Trying mutations on a minibinder for a four helix bundle protein

The target was a four helix bundle protein from Myxococcota.

Target sequence: MFGFRKLDVYKCAVQALPLAYGLADRADSEMKRQLKRAVLSISLNVAEGTGRRGDDQRQFYRIARGSALECAAVLDAIVALGDVEQEETSALEELLMRIVAMLTKMSAG

Starting binder: DKESLKGMTAKEAKEHAKGVFNGLKDAGHDPAEMKELLADLAEEASGELKEELESVVAIKDADDAFDALVDLFADAVEEMVEKEEEEAEEESQ

This is the structural model for those sequences.
């Protein structure tokens, strides 16, 4: 039985940081703050969840998953407002989709 | 401590984590802004994570607070790798 590992989620989360920060600087102050906060939350909660067990660990992963969904929603808003082009967000969106998929399985229970 | 060589693998992940955050600073992203974001996260957090974030936010000098965040994250990543290695060893038994 092979699956992804917690390190795979970590790698995706840290790759998302510079991408999100670069896009955020082109948005208005509220969207910038929301995107930066959300992407930082993914990394912190994944890392913290690893030091936990059971329901406690799953709760950190659930928070990280919610933050990844929030990132995706803010990106959609930033594109809709015309601050960035959709092509510019595709790498980050792919990472977010992978993060959500992995965290959905890691938080199940 | 069982093996120093296992610590080296986790140590590599720890250094990678430090590089991620230091890379944001080198790209011009503001440590003071990150400190404000951490304060927002601490307000919503609970338990040990809340205490850790509050300790970082309490540091007045923004560059020192940034370094504390880097250490906090890097230590958590190191522990993550060590725990995954322990779980893999147990499954191979």
């Amino acid at each position: 039985m092979f699956g992804f590992r917690k390190l795979d989620v970590y790698k995706c989360a840290v790759q998302a940081l510079p991408l999100a920060y670069g896009l955020a600087d082109r948005a208005d102050s509220e969207m910038k703050r929301q995107l930066k906060r959300a992407v930082l939350s993914i990394s912190l909660n994944v890392a913290e969840g690893t030091g936990r067990r059971g329901d406690d660990q799953r709760q950190f992963y659930r928070i990280a998953r919610g933050s990844a969904l929030e990132c995706a929603a803010v990106l959609d808003a930033i594109v809709a407002l015309g601050d960035v082009e959709q092509e510019e967000t595709s790498a980050l969106e792919e990472l977010l989709m992978r993060i959500v998929a992995m965290l959905t399985k890691m938080s199940a229970g | 401590d069982k093996e120093s060589l296992k610590g080296m693998t986790a140590k590599e992940a720890k250094e990678h984590a430090k590089g991620v955050f230091n890379g944001l600073k080198d790209a011009g992203h503001d440590p003071a802004e990150m400190k404000e974001l951490l304060a927002d996260l601490a307000e919503e957090a609970s338990g040990e994570l809340k205490e850790e974030l509050e300790s970082v936010v309490a540091i007045k000098d923004a560059d020192d607070a940034f370094d504390a965040l880097v250490d906090l994250f890097a230590d958590a990543v190191e522990e993550m790798v060590e725990k995954e290695e322990e779980e893999a060893e147990e499954e191979s038994q």

All structures and binding outcomes here were predicted from modeled complexes, and none was measured.

The first trial changed binder leucine 38 to arginine. Relative to the template, meaning the best design so far, the mutation reduced predicted binding. Leu38, in the binder's third helix, had only grazed target Leu40 and Leu44, and the variant could not be placed reliably on the target. A long, charged side chain may be a poor neighbor for those two leucines.

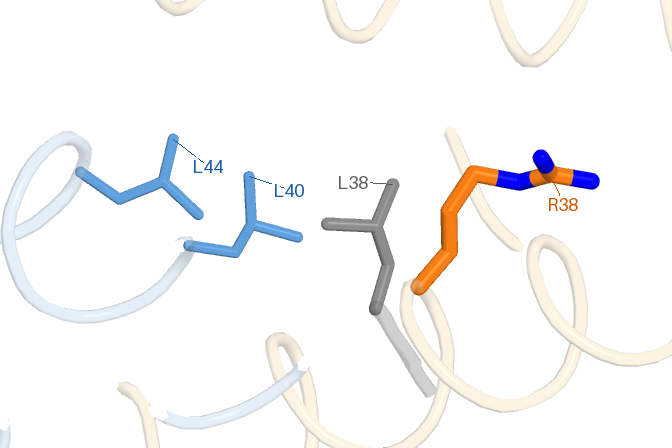
Leucine 38 to arginine, overlaid on the template's pose near target Leu40 and Leu44, with the old side chain gray, the new one orange and target residues blue. Dashes in these pictures mark polar contacts in a single prediction; a bond that most other predictions lack is treated as absent in the text.

Introduced into the template, glutamate 44 to lysine produced a large loss in predicted binding. Glu44, on the same helix, had formed a salt bridge with target Arg37. The model found no convincing arrangement for the variant, plausibly because an attraction had become a repulsion between positive charges.

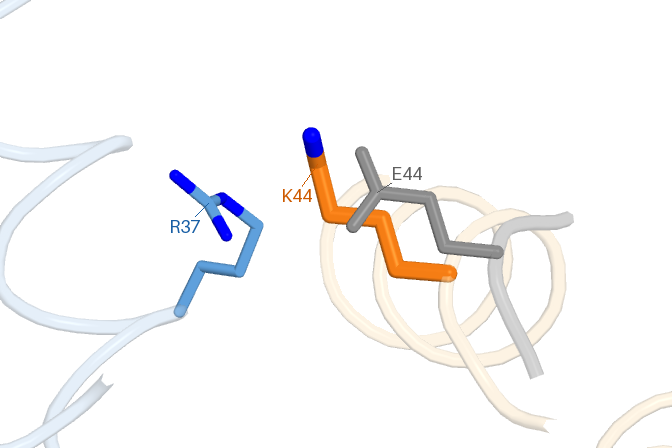
Glutamate 44 to lysine, shown with target Arg37.

The short version for histidine 16 to arginine plus alanine 76 to isoleucine: likely much worse binding. His16, in the second helix, had hydrogen bonded to target Tyr10, while Ala76, in the fifth, had rested against target Ala47. Both replacements were bulkier, but with the resulting complex uncertain, this trial could not separate their effects.

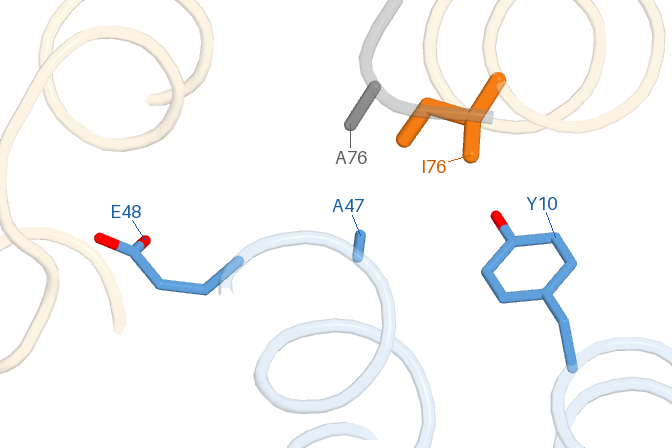
Alanine 76 to isoleucine, shown with target Tyr10, Ala47 and Glu48.

A variant pairing alanine 76 to isoleucine with lysine 83 to asparagine was predicted to engage the target about as strongly as the template did. Ile76 kept the contact with target Ala47 and also reached Glu48. Lys83 had sat near the similarly charged target Arg53, whereas Asn83 hydrogen bonded to the backbone of target Thr50. These attractive-looking changes brought no net gain, but the room for isoleucine cast suspicion on Arg16 in the previous trial.

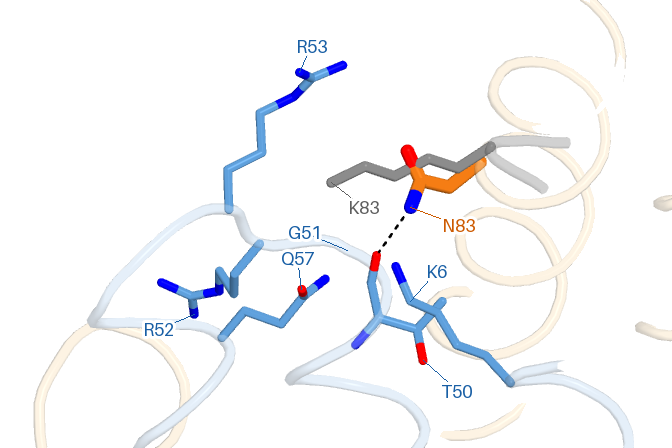
Lysine 83 to asparagine, shown with target Thr50, Gly51, Arg52 and Arg53.

With glutamate 79 to methionine in place, the modeled binder engaged the target worse than the template did. Glu79, in the fifth helix, had just brushed target Gly51, and methionine made no lasting contact. So small a difference in contacts did not explain the loss.

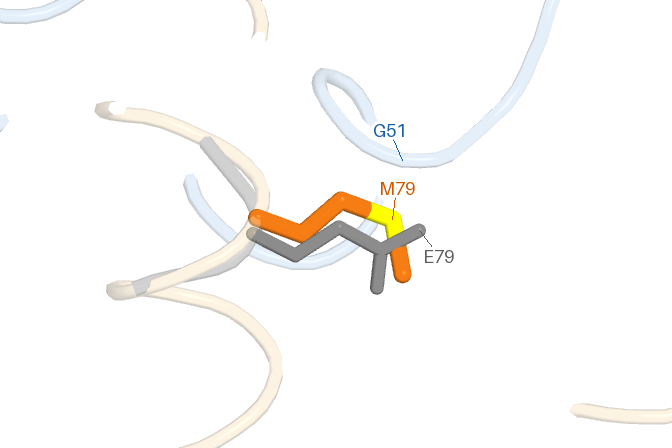
Glutamate 79 to methionine, shown with target Gly51.

What leucine 41 to tryptophan did to predicted binding was cut it sharply. Leu41, in the third helix, had nestled against target Arg37, Leu40 and Ser41. The variant had no dependable position on the target, suggesting that tryptophan's broad, rigid ring was too large for this spot.

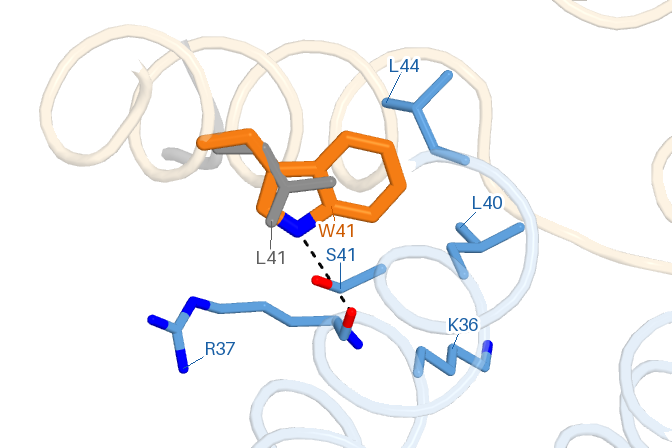
Leucine 41 to tryptophan, shown with target Arg37, Leu40 and Ser41.

Introduced together, aspartate 40 to threonine and leucine 53 to aspartate produced a large loss in computed binding. Asp40 had formed a salt bridge with target Arg33, and Leu53, in the fourth helix, had lightly touched target Leu44. The complex became uncertain. Losing the charge pair could have hurt, as could putting an acid in a hydrophobic spot.

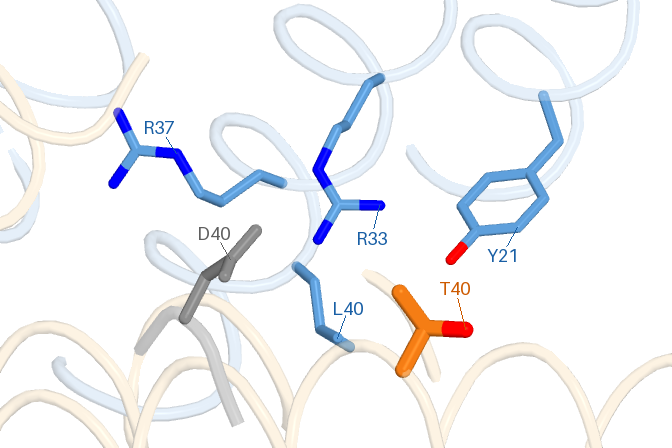
Aspartate 40 to threonine, overlaid on the template's pose near target Arg33 and Arg37.

For leucine 37 to alanine, the short version was likely worse binding. Leu37 had lain against target Arg33, Lys36 and Arg37, whose long side chains offer greasy stems beneath their charged tips. Alanine was probably too short to cover them, although the variant's placement was too doubtful to confirm this.

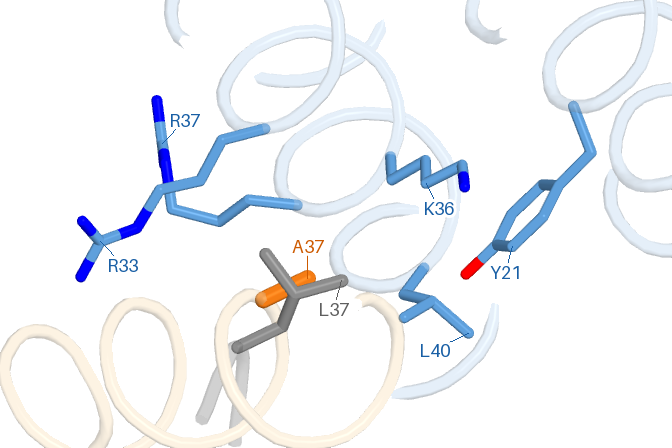
Leucine 37 to alanine, shown with target Arg33, Lys36, Arg37 and Leu40.

The variant with aspartate 40 to alanine and methionine 80 to glutamine was predicted to engage the target far less strongly than the template did. It gave up the acid that paired with target Arg33 and put a polar amide where Met80 had pressed against target Tyr10 and Thr50. No reliable complex emerged. Both trials that removed Asp40 went badly, but each included a second mutation that could have been responsible.

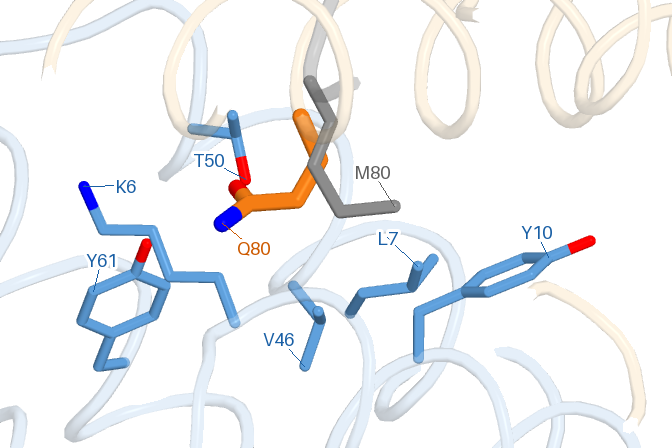
Methionine 80 to glutamine, overlaid on the template's pose near target Leu7, Tyr10 and Thr50.

With glutamate 36 to isoleucine in place, predicted binding was worse than the template's. Glu36 had made another salt bridge to target Arg33, while isoleucine found no stable partner. Binder Met80 and Glu84 picked up packing against target Leu7, which apparently did not make up for the missing charge pair.

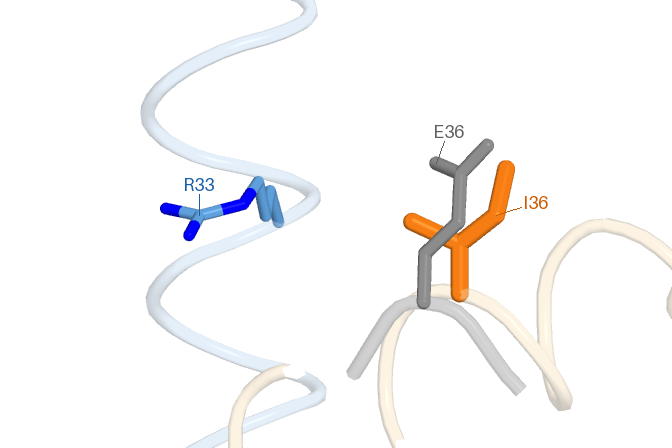
Glutamate 36 to isoleucine, shown with target Arg33.

Changing phenylalanine 73 to threonine along with glutamate 79 to leucine reduced predicted binding. The ring of Phe73, in the fifth helix, had spanned target Tyr10, Val14, Ser43 and Ala47, a surface that small, polar threonine could hardly cover. However, the variant's placement was unclear, and replacing Glu79, beside target Gly51, had already been costly with methionine, so either mutation might have contributed.

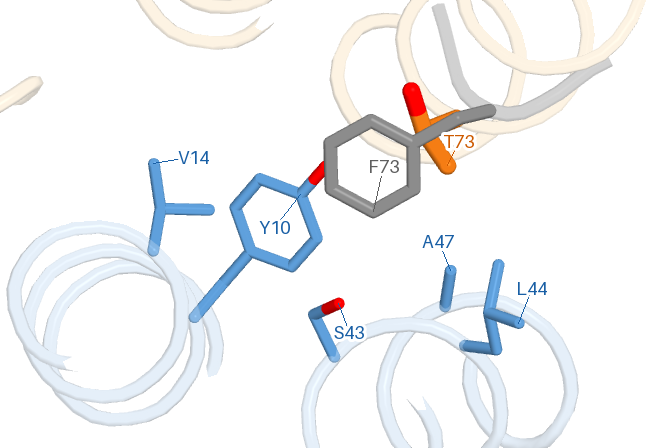
Phenylalanine 73 to threonine, shown with target Tyr10, Val14, Ser43 and Ala47.

Introducing leucine 37 to tyrosine and lysine 83 to aspartate produced a large loss in modeled binding. Aspartate might have suited nearby target Arg53, but the pair gave no trustworthy complex. Tyrosine may have crowded the space Leu37 filled against target Arg33, Lys36 and Arg37. Given the alanine result, that position might need a medium-sized side chain, though tyrosine was never tried alone.

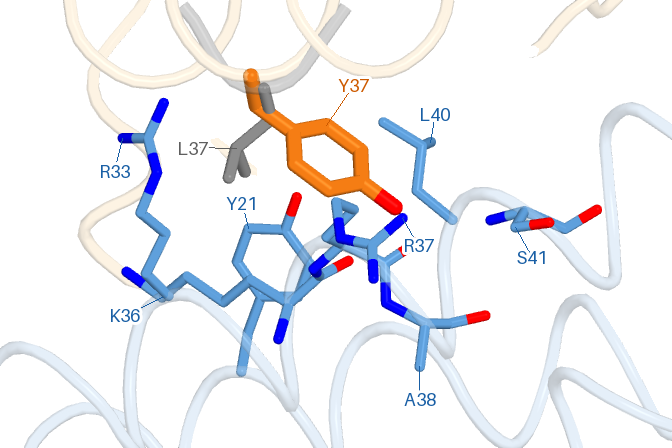
Leucine 37 to tyrosine, overlaid on the template's pose near target Arg33, Lys36 and Arg37.

The verdict for lysine 6 to glutamate plus alanine 76 to isoleucine: likely better binding. Binder position 6, in the first helix, had no consistent target contact before or after. Ile76 again extended the packing from target Ala47 to Glu48, and binder Met80 gained contacts with target Leu7 and Ala47. Fuller packing may have helped, as may extra negative charge near a target face rich in lysine and arginine, but neither mutation was isolated. Both were carried into the new template.

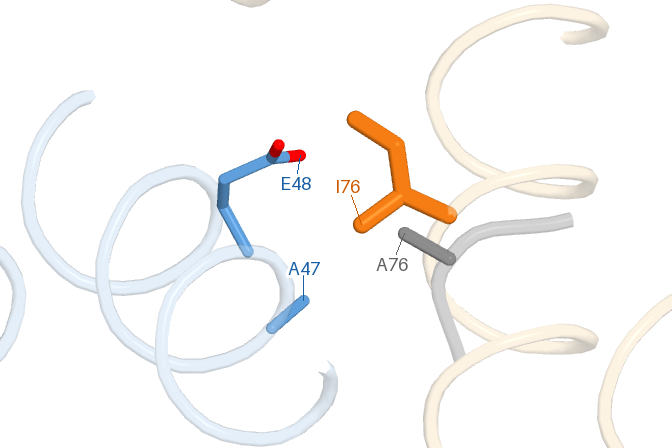
Alanine 76 to isoleucine, shown with target Ala47 and Glu48.

The lysine 83 to glutamine variant was predicted to engage the target less strongly than this template did. Lys83 now lay against target Gly51, whereas glutamine only skimmed Thr50 and Arg53. Binder Glu90 also lost its salt bridge to target Arg53, although binder Leu5 gained contact with target Lys11. Lysine's packing may have been worth more than its unfavorable charge cost, which would also fit the lack of gain in the asparagine trial.

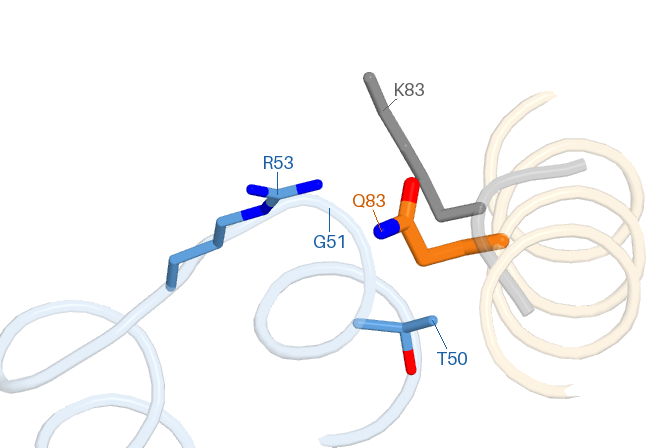
Lysine 83 to glutamine, shown with target Thr50, Gly51 and Arg53.

With glutamate 84 to leucine in place, the modeled binder engaged the target far better than the template did. Glu84, in the fifth helix, had leaned on target Lys6 without forming a salt bridge. Leucine kept that contact and added target Thr50, while target Leu7 traded its contact with binder Met80 for one with binder Leu5. The site seemed to reward hydrophobic packing more than charge, and Leu84 joined the template.

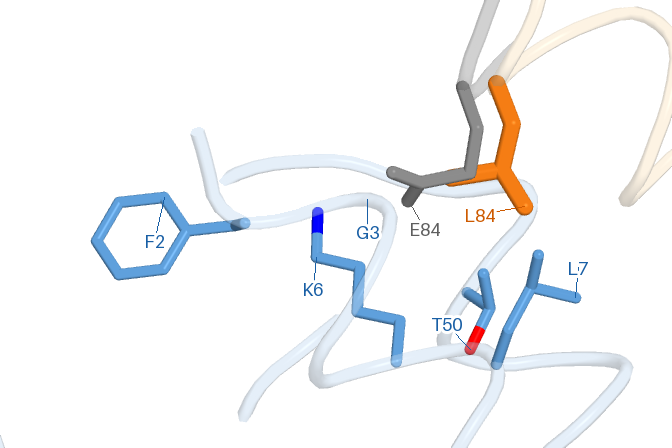
Glutamate 84 to leucine, shown with target Gly3, Lys6, Leu7 and Thr50.

What leucine 69 to tyrosine did to predicted binding was improve it. Leu69, in the fifth helix, had sat against target Leu44, which tyrosine touched only lightly, so the local contact did not explain the gain. Elsewhere, binder Leu5, Leu24 and His29 gained packing on target Lys11, Pro18 and Tyr21, respectively, while binder Leu24 and Leu41 lost contact with target Leu17 and Leu44. Binder Glu44 also no longer sat near the similarly charged target Glu70. A subtle resettling of the interface may have been responsible, and Tyr69 was kept.

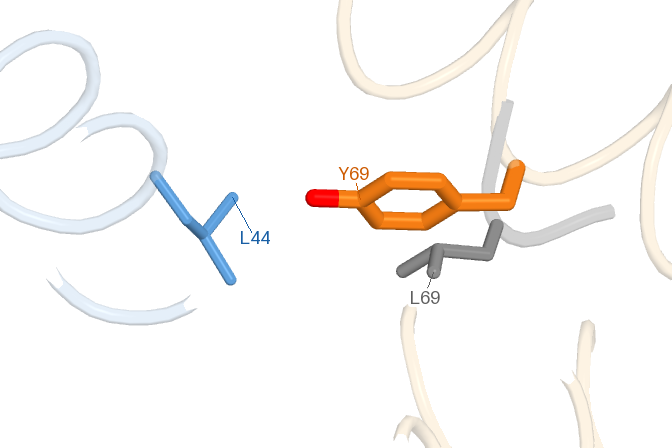
Leucine 69 to tyrosine, shown with target Leu44.

That variant was the best overall, carrying Glu6, Tyr69, Ile76 and Leu84. Its interface was modeled with confidence, and its predicted binding was far better than the starting binder's.

Final binder: DKESLEGMTAKEAKEHAKGVFNGLKDAGHDPAEMKELLADLAEEASGELKEELESVVAIKDADDAFDAYVDLFADIVEEMVEKLEEEAEEESQ

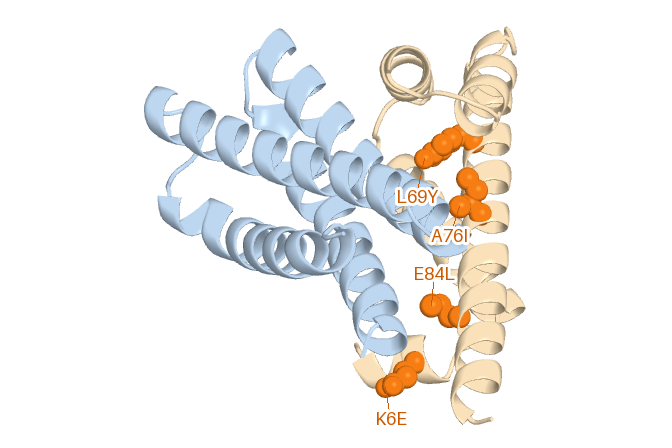
The whole final complex, with the target pale blue, the binder pale orange and the side chains that differ from the start as orange spheres.

For this target, the predictions favored hydrophobic packing flanked by well-placed acids. On the binder's third helix, that meant leucines at 37 and 41 against target Arg37 and Leu40, with Glu36 and probably Asp40 facing target Arg33, and Glu44 facing target Arg37. On the fifth helix, the favored design laid Phe73, Ile76, Met80 and Leu84 across target Tyr10, Ala47 and Thr50, with the clearest evidence for leucine at 84. Tyrosine at 69, glutamate at 79 and lysine at 83 were also preferred, for less obvious reasons. Binder Val20, Phe21 and Leu24 covered the target from Val14 to Tyr21, but were never varied.

The predictions argued against removing or reversing the acids facing the target's arginines, putting arginine at binder position 38, shrinking Leu37 to alanine or enlarging Leu41 to tryptophan. Swapping glutamate for a hydrophobic residue was favored at 84, where it added packing, and disfavored at 36 and 79, where the new side chain found nothing to hold.